Q: The target is a bacterial glutaredoxin: MDLDVKMLGPGCRKCIEITNSIRQVIEENKIKAQIEQISSIDEIAEFGVLSTPAIVIGGDVKCVGRVPDRSEILSWLKKR

The starting antibody Fv, numbered sequentially along each chain, is: VH: EVTLKESGPALVKPTQTLTLTCTFSGFSLSDDRMAVGWIRQPPGKALEWLANIYGPDDKAYNPSLKNRLTISKDTSKNQVVLTMTNMDPVDTATYYCARLLLRDNNVWGQGTMVTVSS VL: DIQMTQSPSSLSASVGDRVTITCLASEDIYGLLAWYQQKPGKAPKLLIYAASRLDSGVPSRFSGSGSGTDYTLTISSLQPEDFATYYCQQSLDDTLTFGGGTKVEIK

The predicted pose of the binder on its target:
Amino acid sequence: MDLDVKMLGPGCRKCIEITNSIRQVIEENKIKAQIEQISSIDEIAEFGVLSTPAIVIGGDVKCVGRVPDRSEILSWLKKR
Amino acid sequence: EVTLKESGPALVKPTQTLTLTCTFSGFSLSDDRMAVGWIRQPPGKALEWLANIYGPDDKAYNPSLKNRLTISKDTSKNQVVLTMTNMDPVDTATYYCARLLLRDNNVWGQGTMVTVSS
Amino acid sequence: DIQMTQSPSSLSASVGDRVTITCLASEDIYGLLAWYQQKPGKAPKLLIYAASRLDSGVPSRFSGSGSGTDYTLTISSLQPEDFATYYCQQSLDDTLTFGGGTKVEIK
């Protein structure tokens, strides 16, 4: 039911920035989503991404290695 | 077995646009955990990463070259295309495509030498 | 951009020597570092990912260690096929910066 959001990263500055941005977009738009932090290098590598931070929403890798702006985050979370 | 091969012109004139194609087998970009990247190496110099494209179509570019690079894919043909605009003699290098992941089993193509000169 | 400073830029060694190559990142990269080997005229080959994990088929004489900003590649007993140039690469973010390389030469 709730949208699954996975944050892949070791807890770096960009990782914190993205997590805060996603949480704010969820709260401001009252989106029903669950956020899971994936910080184990072995688990991150299983997703096959080359770098961090990475965002996986609904099983799909949405971005890798950058901090998306809030409009991008909102567009990914407004799933039909 | 995973393989990748670069193709494109060996010689490009300054200001022209370079188009390189990576043709690969043994994996597919329909898999959302797969990625193909481009790296170059000027003769006798260090490796420089250029761009990646992922199965879900997310893209990343070297920030210093971002305005000159475009990466795209054709999943049905197992091809990735890199376009680099406004070529200059300093862009003379061997260009590689590779499956680069944050894990083991990274595979590189043999590379293609691109010379930029009048 | 995260800067990767690799040292030495070159070294000479004999078969059987222990060789150590270092890589210094300009900021914490949380162990997200790879080591590549490149022989003349060939594409680079991954040796180590995630600072310390060996790629499949890489001989156990290769090892990686380090954390934070300081990382090391060690070859415990240099073999004739190990004379090559070695590169580190950070994969913390999408700048994916390589070190400048270390050429390992015979003698």

A: All structures and outcomes here are computed rather than measured, with each effect drawn from a comparison of predicted interfaces.

Q: What does heavy D32T + heavy L102I do?

A: It is predicted to improve binding and becomes the baseline. Heavy Asp32, in CDR-H1, sits near the like charge of target Asp60. Threonine instead rests against target Asp60 and Val61 and hydrogen-bonds to the Val61 backbone. In CDR-H3, heavy Ile102 keeps leucine's backbone bond to target Val49 and contact with Leu50, adding Ile44 and Ser51. Either reduced repulsion or closer packing could be responsible.

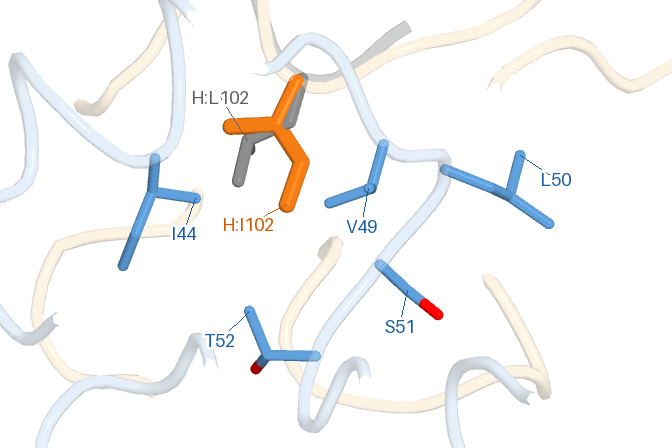
Heavy L102I is shown with the old side chain gray, the new one orange, and target Ile44, Val49, Leu50, Ser51 and Thr52 blue. Each close-up shows one of several predicted models, with close polar atoms joined by dashes; only those that persist from model to model count as bonds in the text.

Q: On that baseline, how does heavy R33V + light L92D fare?

A: The pair is predicted to impair binding greatly. Heavy Val33 trades arginine's contact with target Phe47 for Gly48 and Val49. Light Leu92, in CDR-L3, lies against target Pro10 and Cys12 and bonds to Thr52 through its backbone. Aspartate offers only a hydrogen bond to target Thr52, and its charge may suit that nonpolar patch poorly.

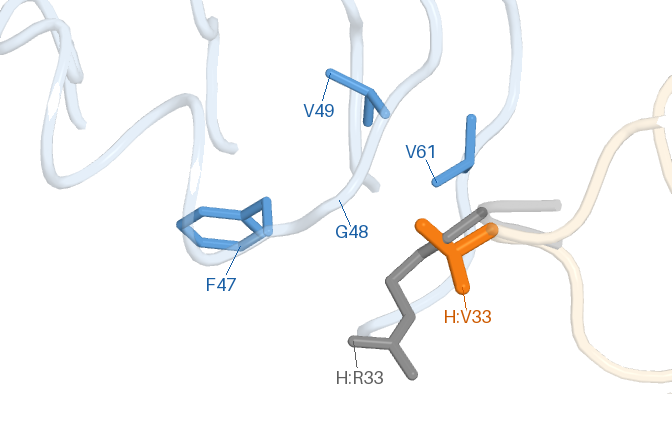
Heavy R33V appears beside target Phe47, Gly48, Val49 and Val61.

Q: What about light L32F + light Y49V?

A: This candidate is predicted to impair binding. Light Phe32 retains leucine's contacts with target Pro10, Ile41 and Thr52 and also reaches Ile44. In the framework, light Val49 loses tyrosine's faint touch on target Ala45. The added ring may crowd the interface, or the removed one may support nearby loops.

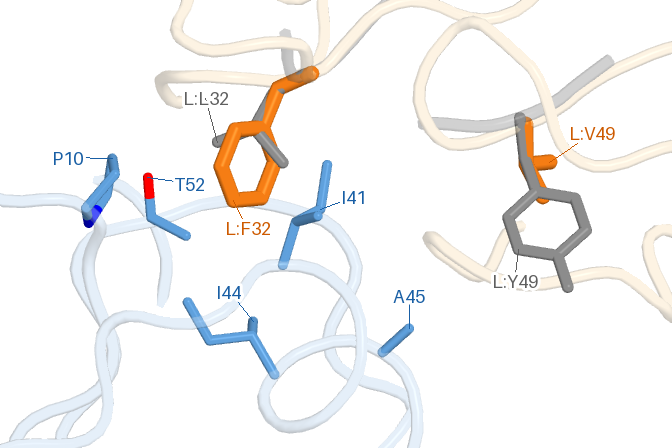
Light L32F + light Y49V is drawn with target Pro10, Ile41, Ile44, Ala45 and Thr52.

Q: And heavy I102L + light D94E?

A: Impaired binding is predicted. Back as leucine, heavy 102 exchanges target Ser51 for Ala45, while light Glu94 stays against target Gly65 and gains a backbone hydrogen bond there. Isoleucine's branching close to the backbone may fit better, though the glutamate could also carry the cost.

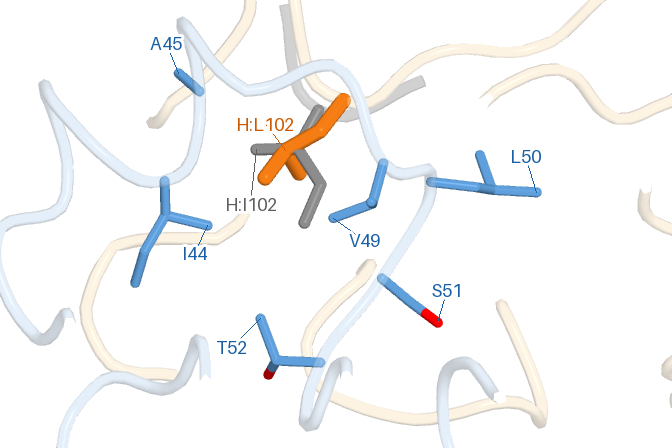
Heavy I102L is shown among target Ile44, Ala45, Val49, Leu50 and Ser51.

Q: What happens with light Y49M + light S91I?

A: They are predicted to impair binding severely. Light Met49 has no stable target contact, and light Ile91 only grazes target Leu50, Ser51 and Thr52, as serine does. Heavy Tyr54, Leu101 and Arg103 lose interactions while heavy Asp58 and Leu100 gain some, so the contacts do not readily explain so large a drop.

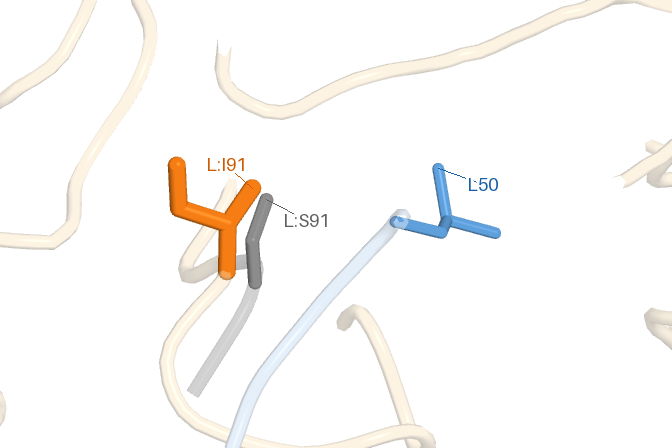
Light S91I appears next to target Leu50.

Q: How about light Y30T + light S91G?

A: Together they are predicted to impair binding sharply. The ring of light Tyr30, in CDR-L1, covers target Pro10 and Cys12, whereas threonine reaches only Pro10. Light Leu92 also loses target Cys12. Light Gly91 remains at the fringe of the target, but glycine's flexibility may loosen its loop.

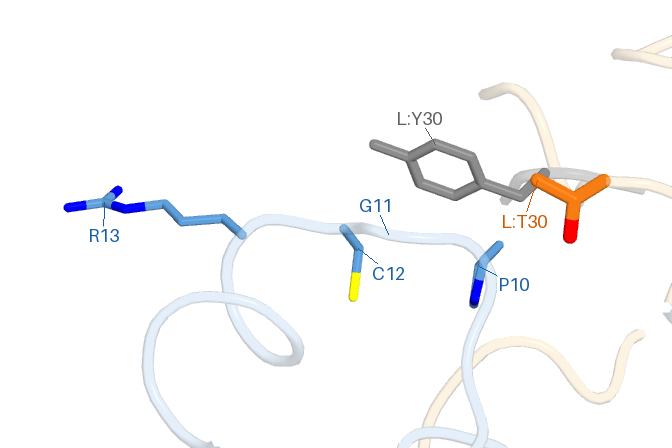
Light Y30T is drawn with target Pro10, Gly11, Cys12 and Arg13.

Q: What comes of heavy Y54T + light L96G?

A: This pair is predicted to improve binding, and both substitutions join the baseline. Heavy Tyr54, in CDR-H2, contacts target Leu50 and Val64 and hydrogen-bonds to the Val64 backbone. Threonine merely brushes target Leu50, and light Gly96 gives up leucine's contact with that residue. Heavy Asp58 now takes the bond to target Val64 and meets Cys63. Smaller side chains may let the surfaces settle together, but the same heavy Asp58 contacts arise in impaired candidates, so they cannot alone explain the gain.

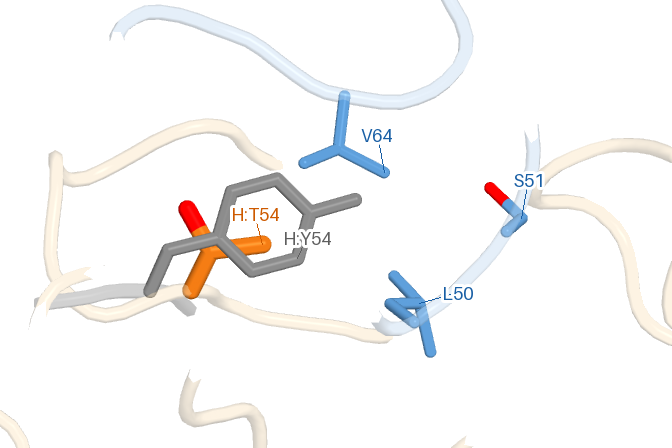
Heavy Y54T is shown near target Leu50, Ser51 and Val64.

Q: From there, what does heavy T32W + light L92S do?

A: It is predicted to impair binding greatly. Heavy Trp32 leans on target Asp60 but loses threonine's hydrogen bond and packing with Val61. Light Ser92 loses leucine's contact with target Pro10 and its backbone bonds to Thr52. Weakening either anchor could account for the drop.

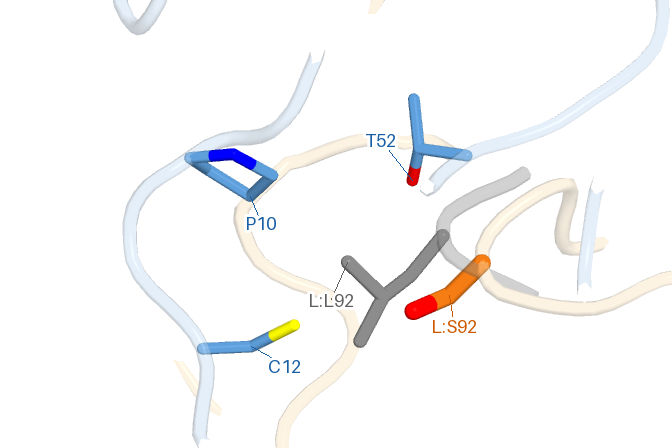
Light L92S appears with target Pro10, Cys12 and Thr52.

Q: And heavy N52D + heavy R103H?

A: A large impairment of binding is predicted, with no reliable placement of the antibody. In the baseline, heavy Asn52 touches target Leu50 and heavy Arg103 touches target Gly48. A charge beside that leucine could be costly, but the new contacts are too uncertain to interpret.

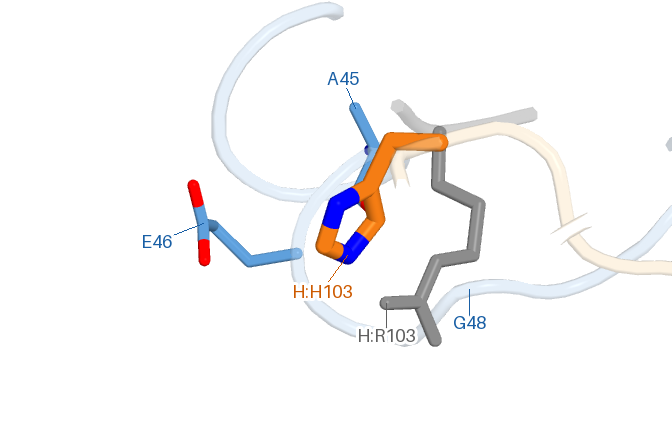
Heavy R103H is drawn with target Ala45, Glu46 and Gly48.

Q: How does heavy T54K + light Y30W compare with the baseline?

A: It is predicted to impair binding. Both side chains touch more of the target: heavy Lys54 lies along target Leu50 and Val64, and light Trp30 adds target Gly11 to Pro10 and Cys12. However, heavy Asp58 loses its hold on target Cys63 and Val64, which suggests that a long neighbour may displace it.

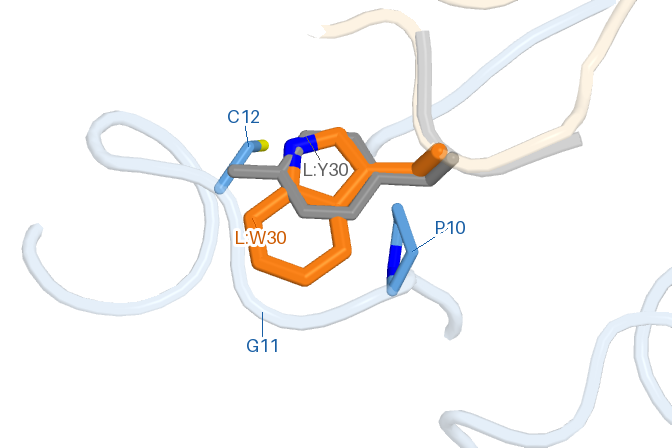
Light Y30W is shown beside target Pro10, Gly11 and Cys12.

Q: What about heavy L101Y + light L92K?

A: These substitutions are predicted to impair binding strongly. Heavy Leu101 spans target Gly48, Val49 and Leu50, but tyrosine misses Leu50. Light Lys92 preserves the backbone bonds to target Thr52, yet both it and light Leu32 lose target Pro10. Those bonds apparently cannot make up for the lost nonpolar packing.

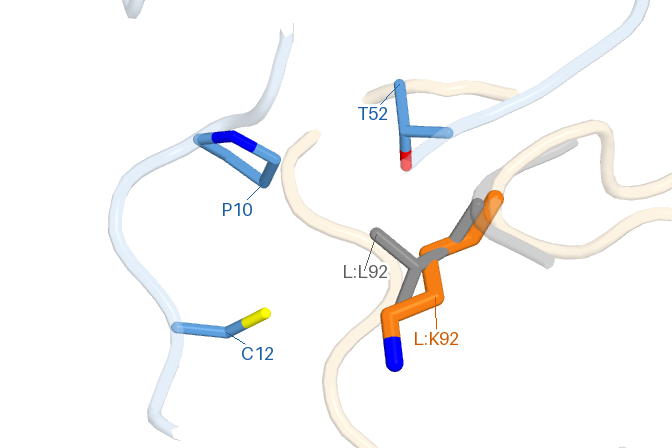
Light L92K appears alongside target Pro10, Cys12 and Thr52.

Q: What is the effect of heavy R103Q + light Y30G?

A: The prediction is that they impair binding. Heavy Gln103 keeps arginine's contact with target Gly48, while light Gly30 loses target Cys12 and only skims Pro10 and Ile41. The missing ring is the more visible change, although its effect is not isolated.

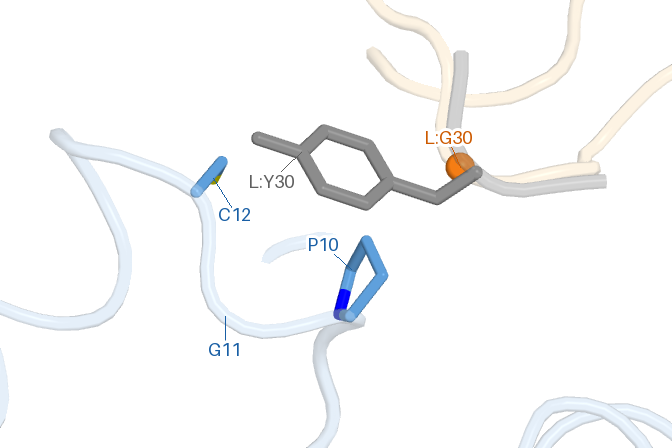
Light Y30G is drawn near target Pro10, Gly11 and Cys12.

Q: And heavy T32S + light L92F?

A: Predicted binding is essentially unchanged, so the baseline stays. Heavy Ser32, another small hydroxyl residue, keeps the hydrogen bond to the target Val61 backbone. Light Phe92 holds target Pro10 and Thr52 and adds Cys12, though heavy Arg33 loses target Phe47 and light Leu32 loses target Pro10. Each substitution preserves its position's chemistry, which probably explains the tolerance.

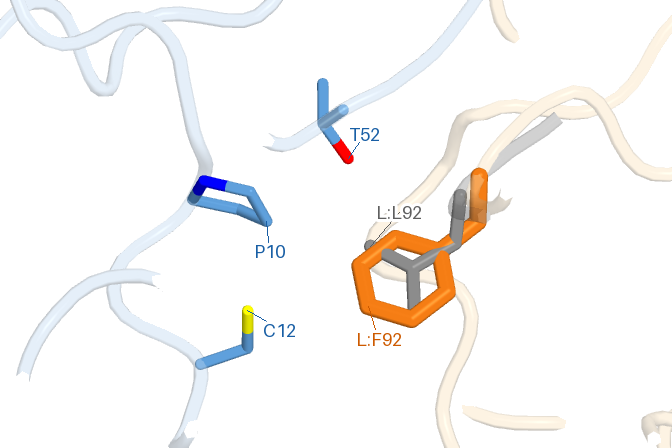
Light L92F is shown with target Pro10, Cys12 and Thr52.

Q: How does heavy L101D + light A50V turn out?

A: It is predicted to impair binding severely. Heavy Asp101 keeps only a glancing contact with target Leu50, where leucine covers Gly48 through Leu50. Light Val50, in CDR-L2, sits more firmly on target Ile41 than alanine does. A carboxylate is costly to bury and probably matches the target's Gly48 to Leu50 stretch poorly.

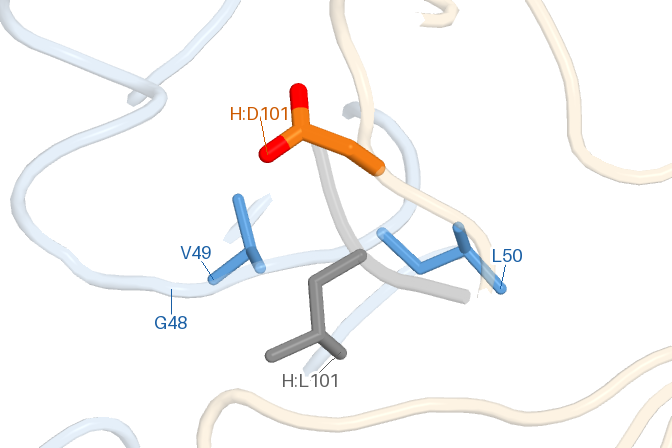
Heavy L101D appears beside target Gly48, Val49 and Leu50.

Q: What about heavy R33L + heavy L101D?

A: This too is predicted to impair binding greatly, and the modelled complex is too uncertain to assign contacts. It removes heavy Arg33, which contacts target Phe47 and Val61 and hydrogen-bonds to the Phe47 backbone. A leucine side chain cannot form such a bond, and heavy 101 again loses its nonpolar surface.

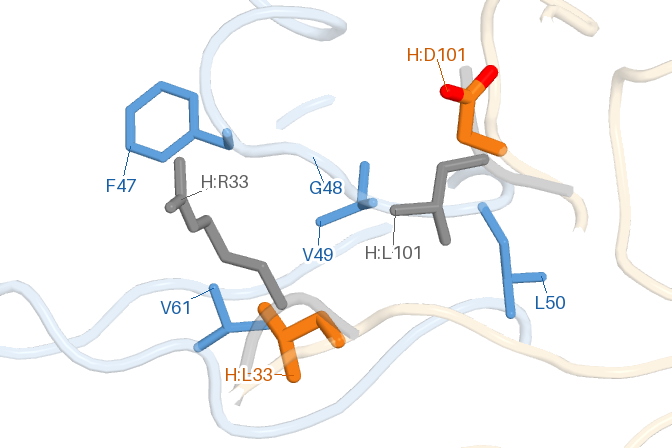
Heavy R33L + heavy L101D is drawn with target Phe47, Gly48, Val49, Leu50 and Val61.

Q: What does heavy N52W + heavy I102M do?

A: Strongly impaired binding is predicted. Heavy Met102 reproduces isoleucine's contacts, and heavy Trp52 reaches target Val64 as well as Leu50. Meanwhile, heavy Leu101 comes away from target Gly48, Val49 and Leu50. The bulky ring or the flexible methionine may shift CDR-H3.

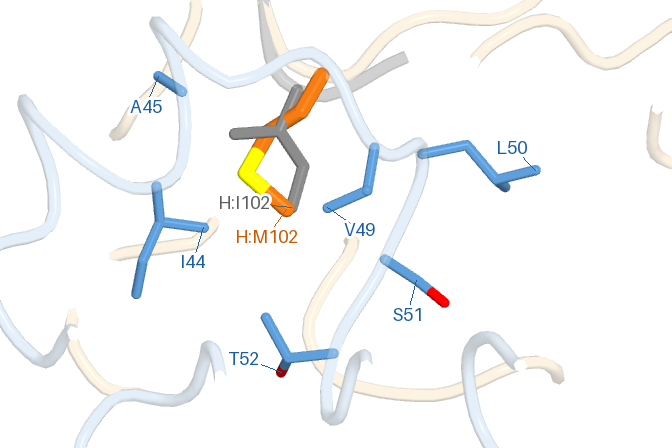
Heavy I102M is shown among target Ile44, Ala45, Val49, Leu50 and Ser51.

Q: And light Y49V + light D94F?

A: The candidate is predicted to impair binding sharply. Light Val49 loses tyrosine's packing against target Ala45. Light Phe94 keeps target Gly65 and adds Arg66 and a backbone hydrogen bond to Ser51, but heavy Leu101 loses target Val49 and Leu50. The local gains may come at the expense of the central fit.

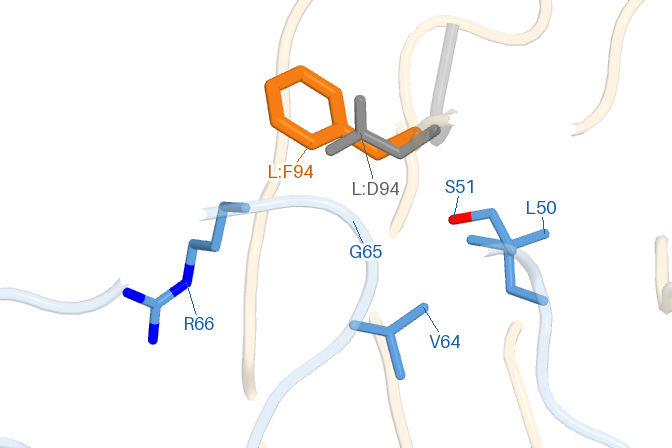
Light D94F appears with target Leu50, Ser51, Val64, Gly65 and Arg66.

Q: How does heavy I102V + light Y30H fare?

A: It is predicted to impair binding by a wide margin. The shorter heavy Val102 keeps its backbone bond to target Val49 and packs there, but loses Ile44 and Ser51. Light His30 reaches target Pro10 without Cys12. Both replacements may be too small to cover the original surfaces.

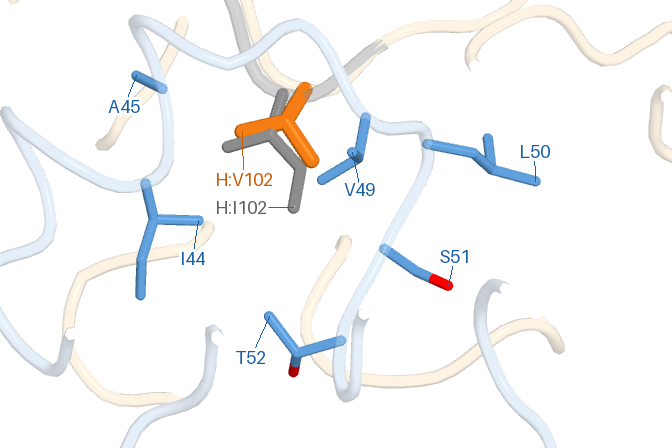
Heavy I102V is drawn with target Ile44, Ala45, Val49, Leu50 and Ser51.

Q: Which design is best overall?

A: The one carrying heavy D32T + heavy Y54T + heavy L102I + light L96G, a combination predicted to improve binding greatly over the start, with a confidently modelled interface. Its sequence is: VH: EVTLKESGPALVKPTQTLTLTCTFSGFSLSDTRMAVGWIRQPPGKALEWLANITGPDDKAYNPSLKNRLTISKDTSKNQVVLTMTNMDPVDTATYYCARLLIRDNNVWGQGTMVTVSS VL: DIQMTQSPSSLSASVGDRVTITCLASEDIYGLLAWYQQKPGKAPKLLIYAASRLDSGVPSRFSGSGSGTDYTLTISSLQPEDFATYYCQQSLDDTGTFGGGTKVEIK

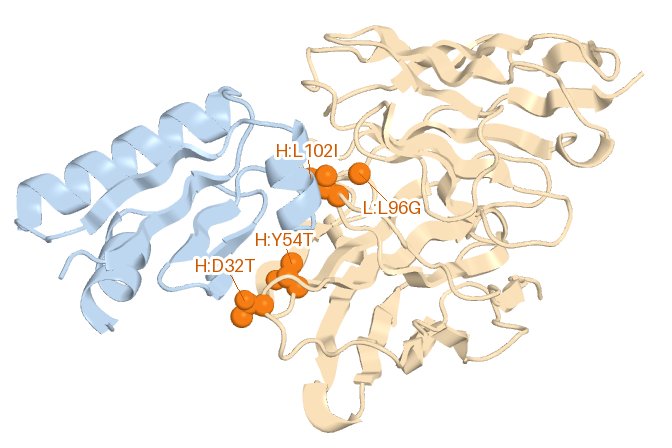
The whole final complex shows the target in pale blue, the binder in pale orange, and side chains that differ from the start as orange spheres.

Q: What does this target want from a binder?

A: The predictions favor nonpolar packing and backbone hydrogen bonds along the target loop from Gly48 to Thr52, though paired substitutions make each position's preference an inference. At the centre they favor leucine at heavy 101 and isoleucine at heavy 102. Around target Pro10 and Cys12, they favor tyrosine at light 30 and a hydrophobic residue, leucine or phenylalanine, at light 92.

Near target Asp60 and Val61, heavy 32 does best with a small, neutral hydroxyl side chain. Small residues at heavy 54 and light 96 are favored together. The best model also retains heavy Arg33 on target Phe47, light Tyr49 on target Ala45, and salt bridges from heavy Asp58 to target Arg66 and from light Arg53 to target Asp42.

The predictions argue against charged or small polar residues at light 92, aspartate at heavy 52 or 101, tryptophan at heavy 32 or 52, and shrinking light Tyr30 or Tyr49. Extra contacts from a larger side chain are best judged alongside what its neighbours lose.